# Exploring an antibody interface with a DUF3791 protein

The target is a DUF3791 domain-containing protein from Lachnoanaerobaculum: MEREIIYDISVLEYVLFCIEGLAKKLGKDGREVYQILTEDSDILNSYIVPSYDVLHTQGKDYIIEDILDVMKKRGLTV

The starting binder is an antibody Fv: VH: EVQLVESGAEVKKPGASVKVSCKASGYTSDTYLIHWVRQAPGQRLEWMGWIIPLLGRTKYSQKFQDRVTITRDTSASTAYMELSSLRSEDTAIYYCARAELHYDFQSGRFYLGPLEYWGQGTLVTVSS VL: QSALTQPASVSGSPGQSITISCTGTSSDVRNLGSVSWFQQHPGKAPKLMLYDVSKRASGVSSRFSGSKSGNTASLTISGLQAEDEADYYCSSSLKDFRVVFGGGTKLTVL

The two are predicted to dock like this:
């Protein structure tokens, strides 16, 4: 298992928001999404967390679609 | 419906450790917190810490941080609270409680909800 | 001691209304934006009654209402019934999801 990164609480809320939003959009449970973001890829730690400062003020749909685009660009079948 | 089932009552001697489990079933989502709260006989509720089982992230009460460890299994369906160096004043009922991730339609934002679901409680008795 | 202060006990007669207060006494709990209220009967786990100050949990009677003014949150029970006799706890969630409980209030229905 990848080493867990220590987040401040606002980033934790954002991470949970992204996982739940992706889960609903993809028709998967949160555990499956977490595995995709951390084991099938490194998108959680390489993209979602680092982009917090830029993206957290955007609307829900924009954020989720942005992450989906990254998943596509990185070759994930979702 | 979400149900939290805790492990059975424990009797321990001073200086030992205890590990209480909390198994969740009936999930509505995987993005939740498990809090641990204890209550000594006739005393108030006392928050001990939380875990986000999906992430493995924890936070502890300053009172307990030197003696408490909260963990989960690899499936994240079961959380554990271990309290070490037990004393007689640790005699209490230990509860797990679940907070769900809520969506506020008015603001369009997610937030972590209250301690909505509670386990039945695990009595831990510490006596010589 | 507790950063949330509640009276130790309150009492009322059937049919009356009573109010239980919960006052934030430290800087990190004074805003009280996430106050919850729990009912606990003897030998039972706490039951969530209200959250976010005034929102009722599923299945909770409209006789239970909540409000906030300044650094004091209030639980009001109208039409008091014998079954309302229990311990009541307020709690507040802090920015890092830490939870603070009040000391509890024993409600007696006379």
């Amino acid at each position: 298992m990848e080493r867990e990164i220590i987040y401040d609480i606002s980033v934790l809320e954002y991470v949970l928001f992204c996982i739940e939003g992706l889960a609903k959009k993809l028709g998967k449970d949160g555990r499956e999404v977490y595995q995709i973001l951390t084991e099938d890829s490194d998108i959680l730690n390489s993209y979602i967390v680092p982009s917090y400062d830029v993206l957290h003020t955007q609307g829900k749909d924009y954020i989720i679609e942005d992450i989906l685009d990254v998943m596509k660009k990185r070759g994930l079948t979702v | 419906e979400v149900q939290l089932v805790e492990s059975g009552a424990e009797v321990k001697k001073p200086g030992a450790s205890v590990k209480v489990s909390c198994k969740a079933s009936g999930y509505t989502s995987d993005t939740y917190l498990i809090h641990w709260v204890r209550q000594a006989p006739g005393q108030r509720l006392e928050w001990m810490g939380w875990i986000i089982p999906l992430l493995g992230r924890t936070k502890y009460s300053q009172k307990f941080q030197d003696r408490v460890t909260i963990t989960r299994d690899t499936s994240a369906s079961t959380a554990y609270m271990e309290l070490s160096s037990l004393r007689s004043e640790d005699t209490a009922i230990y509860y797990c409680a679940r907070a769900e991730l809520h969506y506020d339609f008015q603001s369009g934002r997610f937030y972590l909800g209250p301690l909505e679901y509670w386990g039945q409680g695990t009595l831990v008795t510490v006596s010589s | 001691q507790s950063a949330l202060t509640q009276p130790a006990s309150v009492s009322g007669s059937p049919g009356q209304s009573i109010t239980i207060s919960c006052t934030g006494t430290s800087s990190d709990v004074r805003n009280l934006g996430s106050v919850s209220w729990f009912q606990q009967h003897p030998g039972k786990a706490p039951k969530l009654m209200l959250y976010d100050v005034s929102k009722r949990a599923s299945g909770v009677s409209s006789r239970f209402s909540g409000s906030k003014s300044g650094n004091t949150a209030s639980l009001t029970i109208s039409g008091l019934q014998a079954e309302d006799e229990a311990d009541y706890y307020c709690s507040s969630s802090l920015k890092d999801f830490r939870v603070v409980f009040g000391g509890g209030t024993k409600l007696t229905v006379l």

The site is mostly helical. Target Ile9, Leu12, Leu16, Phe17 and Ile19 form a hydrophobic stretch edged by Glu13 and Glu20, with Gly30, Arg31 and Tyr34 nearby. Initially, the heavy-chain loops cover most of this surface, while light CDR3 meets Ile9 and Glu13.

Antibody residues are labelled heavy or light, and unlabelled residues belong to the target. Numbering is sequential along each chain. All structures and outcomes here are computed predictions, untested by experiment. Each mutant is compared with the reference, the best design so far.

## 1. Heavy position 55

Replacing heavy Leu55 with Tyr is predicted to be harmful. The leucine rests against Leu16 and Tyr34, whereas the mutant cannot be placed reliably on the target. The ring may be too bulky, and the starting design remains the reference.

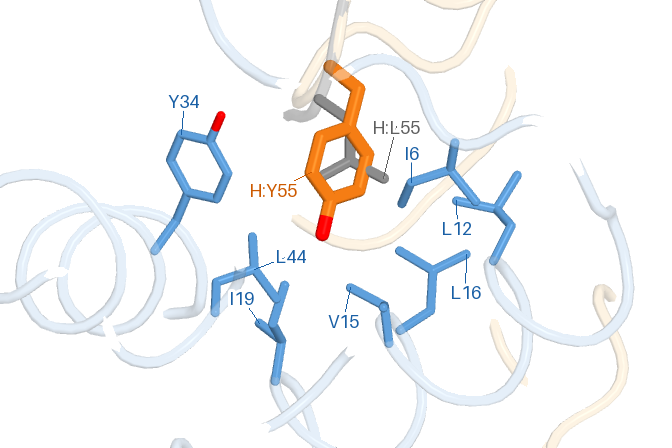
Heavy Leu55 to Tyr near Leu16 and Tyr34, with the old side chain gray, the new one orange and target residues blue. In every panel, a dashed line is a polar contact in that particular model; the text follows the consensus of the predictions, so the two can differ.

## 2. Light position 97

Light Phe97 to Tyr is predicted to be very helpful. Phenylalanine simply lies against Glu13; tyrosine keeps that contact, adds a hydrogen bond to it and reaches Ile9. The hydroxyl probably suits this boundary between acidic and hydrophobic surface.

Elsewhere, heavy Ser29 gains a hydrogen bond to Glu20 and heavy Phe110 meets Lys60, while the heavy Ser75 backbone loses its bond to Arg31. This mutant becomes the reference.

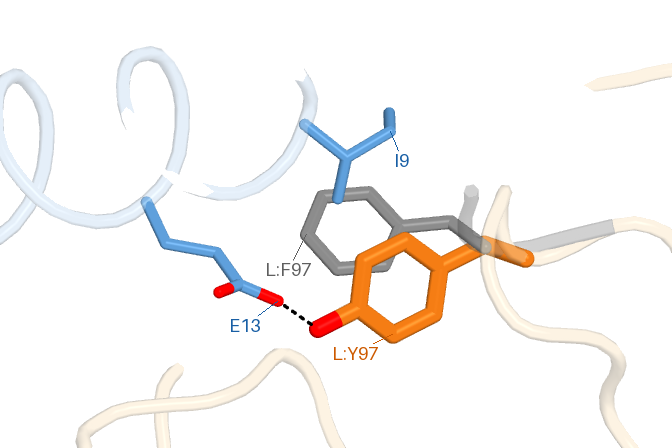
Light Phe97 to Tyr beside Ile9 and Glu13.

## 3. Heavy positions 50, 55 and 110

Together, heavy Trp50 to Phe, heavy Leu55 to Tyr and heavy Phe110 to Ala are predicted to be very harmful. In the reference, the tryptophan grazes Leu12, the leucine contacts Leu12, Leu16 and Tyr34, and the phenylalanine meets Phe17 and Lys60. No dependable arrangement emerges for the mutant. Losing a ring while repeating an unfavorable replacement could explain this, but the effects cannot be separated.

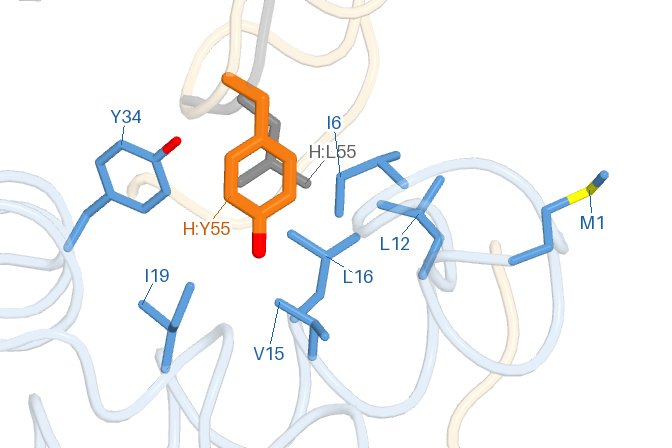
Heavy Leu55 to Tyr among Leu12, Leu16 and Tyr34.

## 4. Heavy position 103

Heavy Tyr103 to Trp is predicted to be harmful. The tyrosine only brushes Lys60, while tryptophan settles against Phe17, and heavy CDR2 gains contacts with Ile6, Gly30 and Tyr34. However, heavy Ser29 loses its bond to Glu20, heavy Asp30 its bond to the Arg31 backbone, and heavy Thr31 its contact with Leu16. These CDR1 losses may outweigh the gains, and the reference stands.

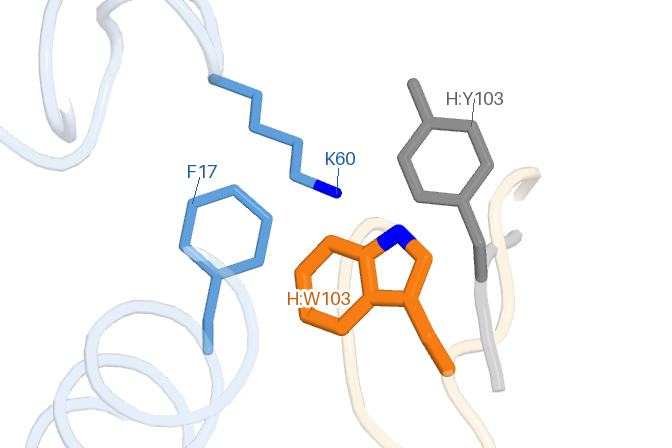
Heavy Tyr103 to Trp with Phe17 and Lys60.

## 5. Heavy positions 31, 55 and 110

The combination of heavy Thr31 to Tyr, heavy Leu55 to Val and heavy Phe110 to Tyr is predicted to be helpful. Heavy Tyr31 still leans on Glu20 but gives up threonine's hydrogen bond to it and contact with Leu16. The shorter heavy Val55 releases Leu12 and Leu16, stays against Tyr34 and adds a backbone hydrogen bond to it. Heavy Tyr110 leaves Lys60, spans Leu16, Phe17 and Glu20, and hydrogen-bonds to that glutamate.

Nearby, heavy Tyr103 gains Phe17 and heavy Leu54 trades Tyr34 for Gly30, while heavy Ser29 and heavy Leu101 loosen from Glu20 and Leu16, respectively. Pairing another tyrosine with a glutamate may help, though no replacement is isolated. All three enter the reference.

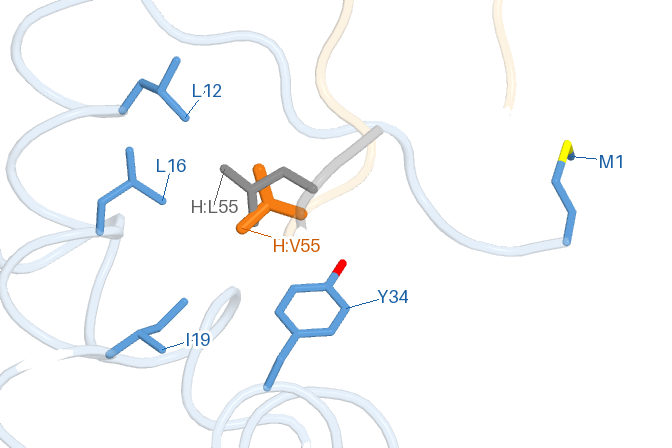
Heavy Leu55 to Val near Leu12, Leu16 and Tyr34.

## 6. Heavy positions 30, 31 and 101

Heavy Asp30 to His, heavy Tyr31 to His and heavy Leu101 to Met are predicted to be strongly harmful as a set. The aspartate forms a salt bridge with Arg31 and hydrogen-bonds to the Gly30 and Arg31 backbone; heavy His30 merely skims Glu20. Heavy His31 moves from Glu20 to Leu16, heavy Met101 firms up a marginal Leu16 contact, and heavy Phe105 reaches Lys60. These gains apparently cannot offset the lost interactions.

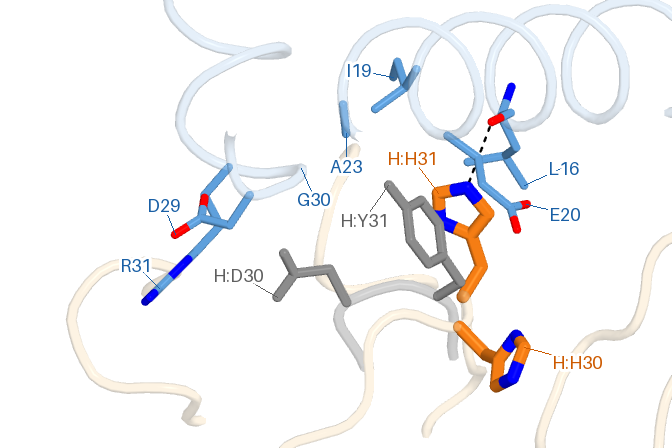
Heavy Asp30 to His and heavy Tyr31 to His around Leu16, Glu20, Gly30 and Arg31.

## 7. Heavy positions 31, 103 and 110

Combining heavy Tyr31 to Thr, heavy Tyr103 to Leu and heavy Tyr110 to Phe is predicted to be harmless, with essentially no change. Heavy Phe110 loses Glu20 but covers Glu13, Leu16 and Phe17. Heavy Thr31 now supplies a hydrogen bond to Glu20, and heavy Leu103 touches both Phe17 and Glu20.

Heavy Arg57 gains a salt bridge to Glu4 and heavy Phe105 meets Phe17, while heavy Asp30 loses its Arg31 backbone bond. The exchanges seem to balance, and the reference is retained.

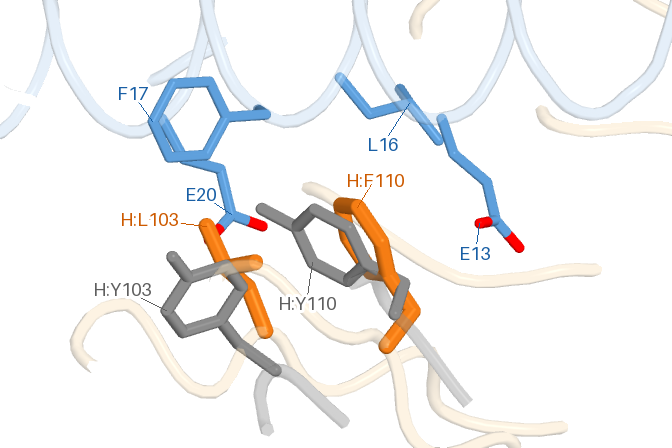
Heavy Tyr110 to Phe and heavy Tyr103 to Leu beside Glu13, Leu16, Phe17 and Glu20.

## 8. Heavy position 31

On its own, heavy Tyr31 to His is predicted to be harmful. The smaller ring leaves Glu20 to touch Leu16 and hydrogen-bond to its backbone. Heavy Asp30 loses its Arg31 backbone bond, but mutant 7 tolerates that loss, so leaving Glu20 may also matter.

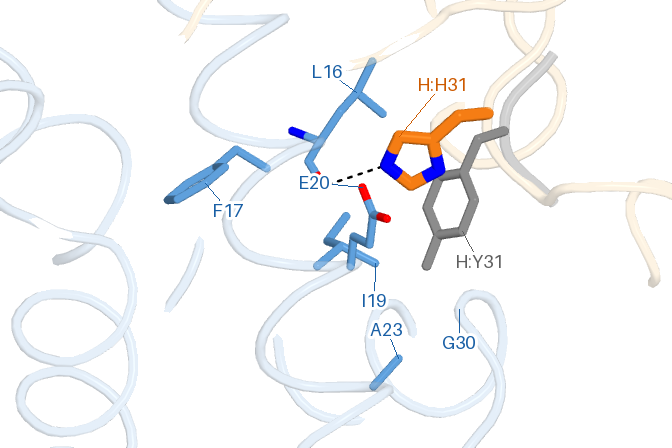
Heavy Tyr31 to His near Leu16 and Glu20.

## 9. Heavy position 31

Heavy Tyr31 to Arg is predicted to be very harmful. Arginine preserves the contact with Glu20 and adds a salt bridge, while heavy Asp30 again loses its Arg31 backbone bond. The contacts do not explain so large a penalty, although an exposed salt bridge often repays little of the cost of ordering and desolvating a long side chain.

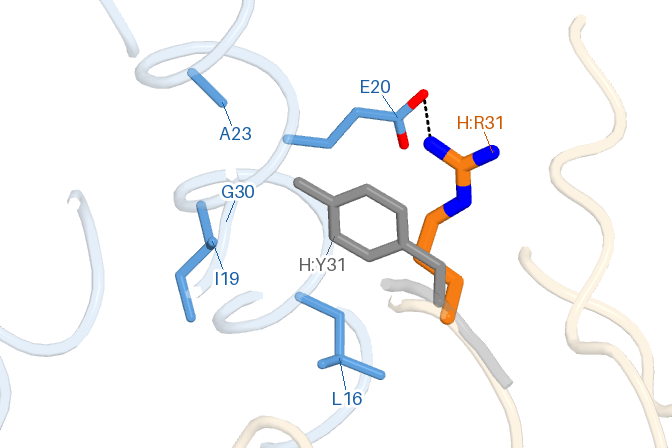
Heavy Tyr31 to Arg near Glu20 and Ala23.

## 10. Heavy positions 30, 54 and 101

Introducing heavy Asp30 to Gln, heavy Leu54 to Ala and heavy Leu101 to Ile is predicted to be severely harmful. The modelled complex is too uncertain for new contacts to be read. Glutamine removes the charge facing Arg31, and alanine removes most of a side chain lying against Ile19, Gly30 and Arg31. Either could contribute, as could branching at heavy position 101, where leucine scarcely reaches Leu16.

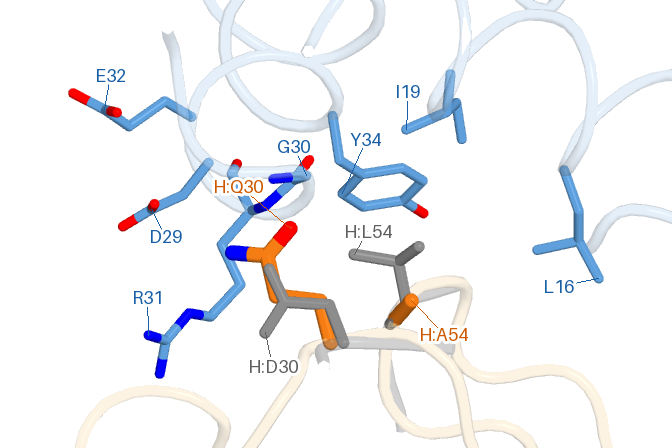
Heavy Asp30 to Gln and heavy Leu54 to Ala, overlaid on the reference pose near Ile19, Gly30 and Arg31.

## 11. Heavy position 31

The prediction for heavy Tyr31 to Lys is a very harmful effect. Lysine keeps tyrosine's contact with Glu20 and forms a salt bridge, but heavy Asp30 loses both its salt bridge and its backbone bond with Arg31. A neighboring positive charge may disturb the aspartate, which would also fit the arginine result.

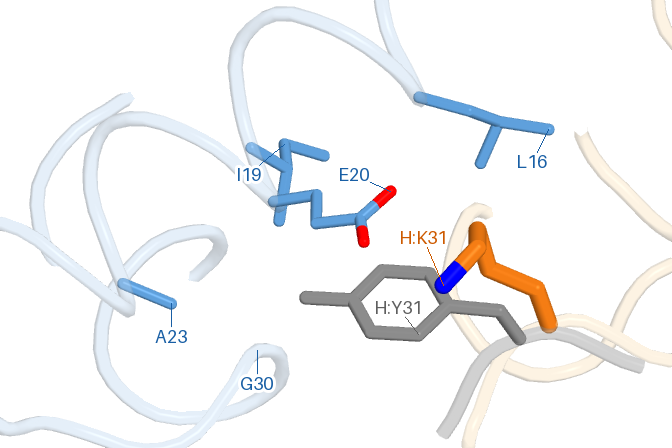
Heavy Tyr31 to Lys with Glu20 and Gly30.

## 12. Heavy positions 27 and 110, light position 96

Heavy Tyr27 to Phe, heavy Tyr110 to Met and light Asp96 to Tyr are jointly predicted to be very harmful. Neither ring at heavy position 27 engages the target consistently, and light Tyr96 improves a faint contact with Ile9. Heavy Met110 keeps only Leu16, giving up Phe17 and the Glu20 hydrogen bond. That is the visible loss, though its share of the penalty is unknown.

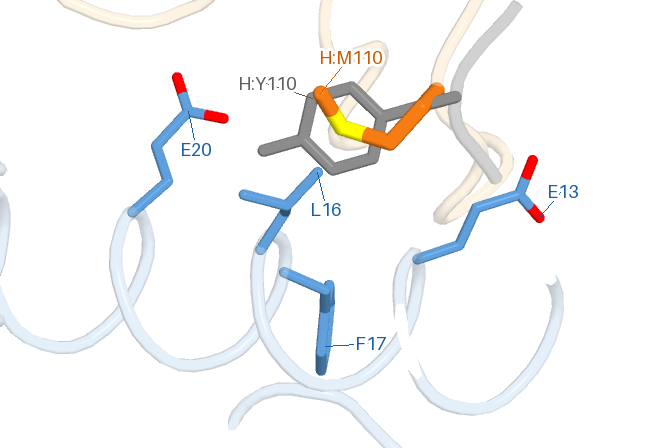
Heavy Tyr110 to Met beside Leu16, Phe17 and Glu20.

## 13. Heavy positions 52, 57 and 110

A strongly harmful effect is predicted for heavy Ile52 to Phe, heavy Arg57 to Val and heavy Tyr110 to Met. Heavy Phe52 retains Leu12 and Leu16, while heavy Val57 trades Leu12 and a Tyr7 backbone bond for Ile6. Heavy Met110 slides from Phe17 and Glu20 toward Leu12 and Glu13.

The antibody shifts, gaining other Glu20 contacts but breaking heavy Asp30's bonds to the target backbone and heavy Leu54's contact with Ile19. The damage appears distributed.

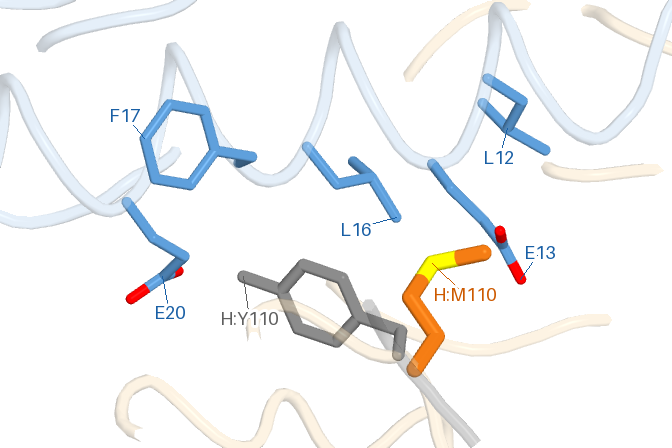
Heavy Tyr110 to Met among Leu12, Glu13, Leu16, Phe17 and Glu20.

## 14. Light position 97

Light Tyr97 to Ser is predicted to be very harmful. Tyrosine contacts Ile9 and hydrogen-bonds to Glu13, whereas the serine mutant has no trustworthy placement. A hydroxyl alone seems insufficient without the ring's reach and surface.

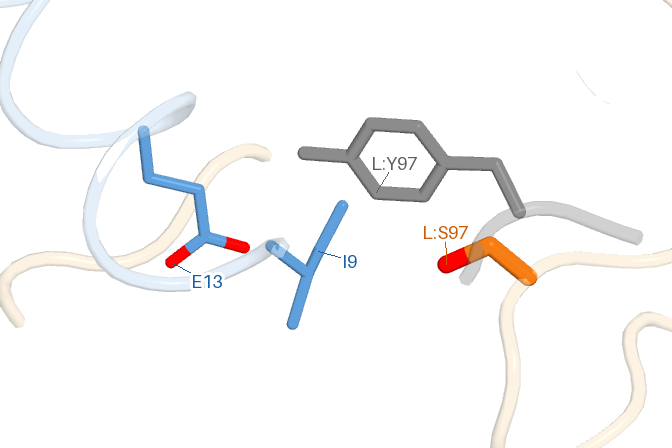
Light Tyr97 to Ser beside Ile9 and Glu13.

## 15. Heavy position 52

Taken alone, heavy Ile52 to Phe is predicted to be harmful. Both side chains sit against Leu12 and Leu16. Heavy Arg57 gains a bond to the Ile6 backbone, while heavy Leu54 loses Gly30. The ring may fit less comfortably, but these contacts offer no clear explanation.

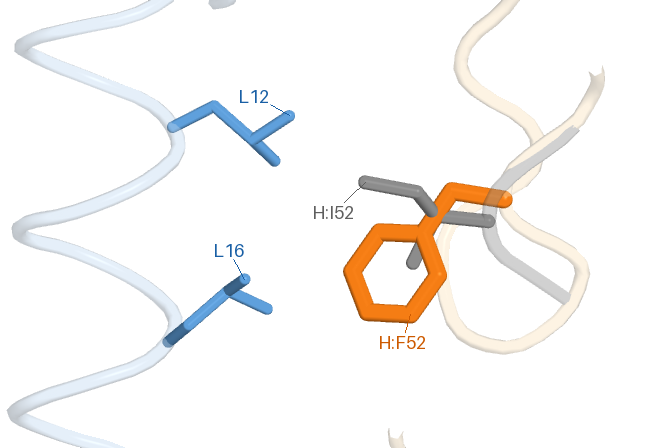
Heavy Ile52 to Phe with Leu12 and Leu16.

## 16. Heavy position 103

In the reference inherited from mutant 5, heavy Tyr103 to Trp is predicted to be helpful. Both rings contact Phe17, but heavy Tyr110 now also hydrogen-bonds to the Phe17 backbone. The CDR1 losses of mutant 4 do not recur, suggesting that the intervening replacements let the interface accommodate the larger ring. This mutant becomes the reference.

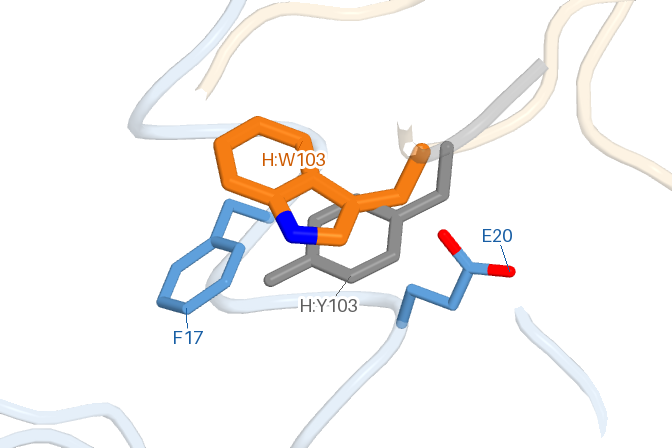
Heavy Tyr103 to Trp near Phe17 and Glu20.

## The resulting design and the target's preferences

Mutant 16 is the best overall and is predicted to be far better than the start. It carries light Tyr97 with heavy Tyr31, heavy Val55, heavy Trp103 and heavy Tyr110.

Its sequence is: VH: EVQLVESGAEVKKPGASVKVSCKASGYTSDYYLIHWVRQAPGQRLEWMGWIIPLVGRTKYSQKFQDRVTITRDTSASTAYMELSSLRSEDTAIYYCARAELHWDFQSGRYYLGPLEYWGQGTLVTVSS VL: QSALTQPASVSGSPGQSITISCTGTSSDVRNLGSVSWFQQHPGKAPKLMLYDVSKRASGVSSRFSGSKSGNTASLTISGLQAEDEADYYCSSSLKDYRVVFGGGTKLTVL

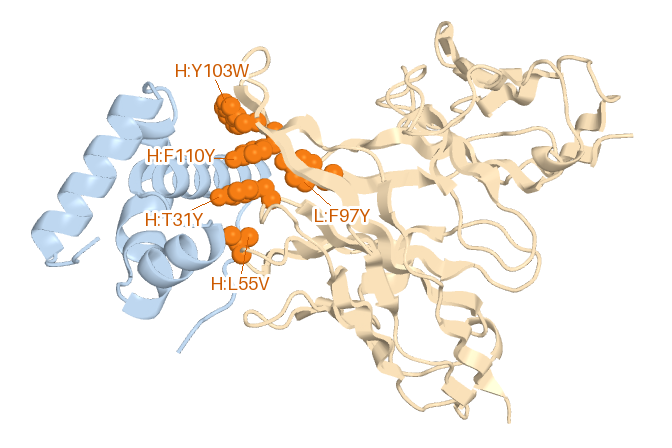
The whole final complex, with the target pale blue, the antibody pale orange and side chains that differ from the start as orange spheres.

The predictions favor covering the hydrophobic helix while offering hydrogen bonds to its glutamates. Light Tyr97 at Glu13 is the clearest case, outperforming both Phe and Ser. Heavy Tyr110 plays a similar role at Phe17 and Glu20, although Phe is tolerated in a combination where heavy Thr31 bonds to Glu20. Heavy Trp103 suits Phe17, but only in the later background.

The models also favor aliphatic side chains in heavy CDR2: heavy Ile52 against Leu12 and Leu16, heavy Leu54 against Ile19, and heavy Val55 against Tyr34. At the edges, acidic heavy Asp30 pairs with Arg31 and heavy Arg57 bonds to the Tyr7 backbone. Support for heavy positions 30, 54 and 57 rests on contacts and combined replacements only.

The predictions argue against aromatic bulk at heavy positions 52 and 55, against losing the ring at light position 97 and probably heavy position 110, and against His or especially Arg and Lys at heavy position 31, even when a salt bridge to Glu20 forms.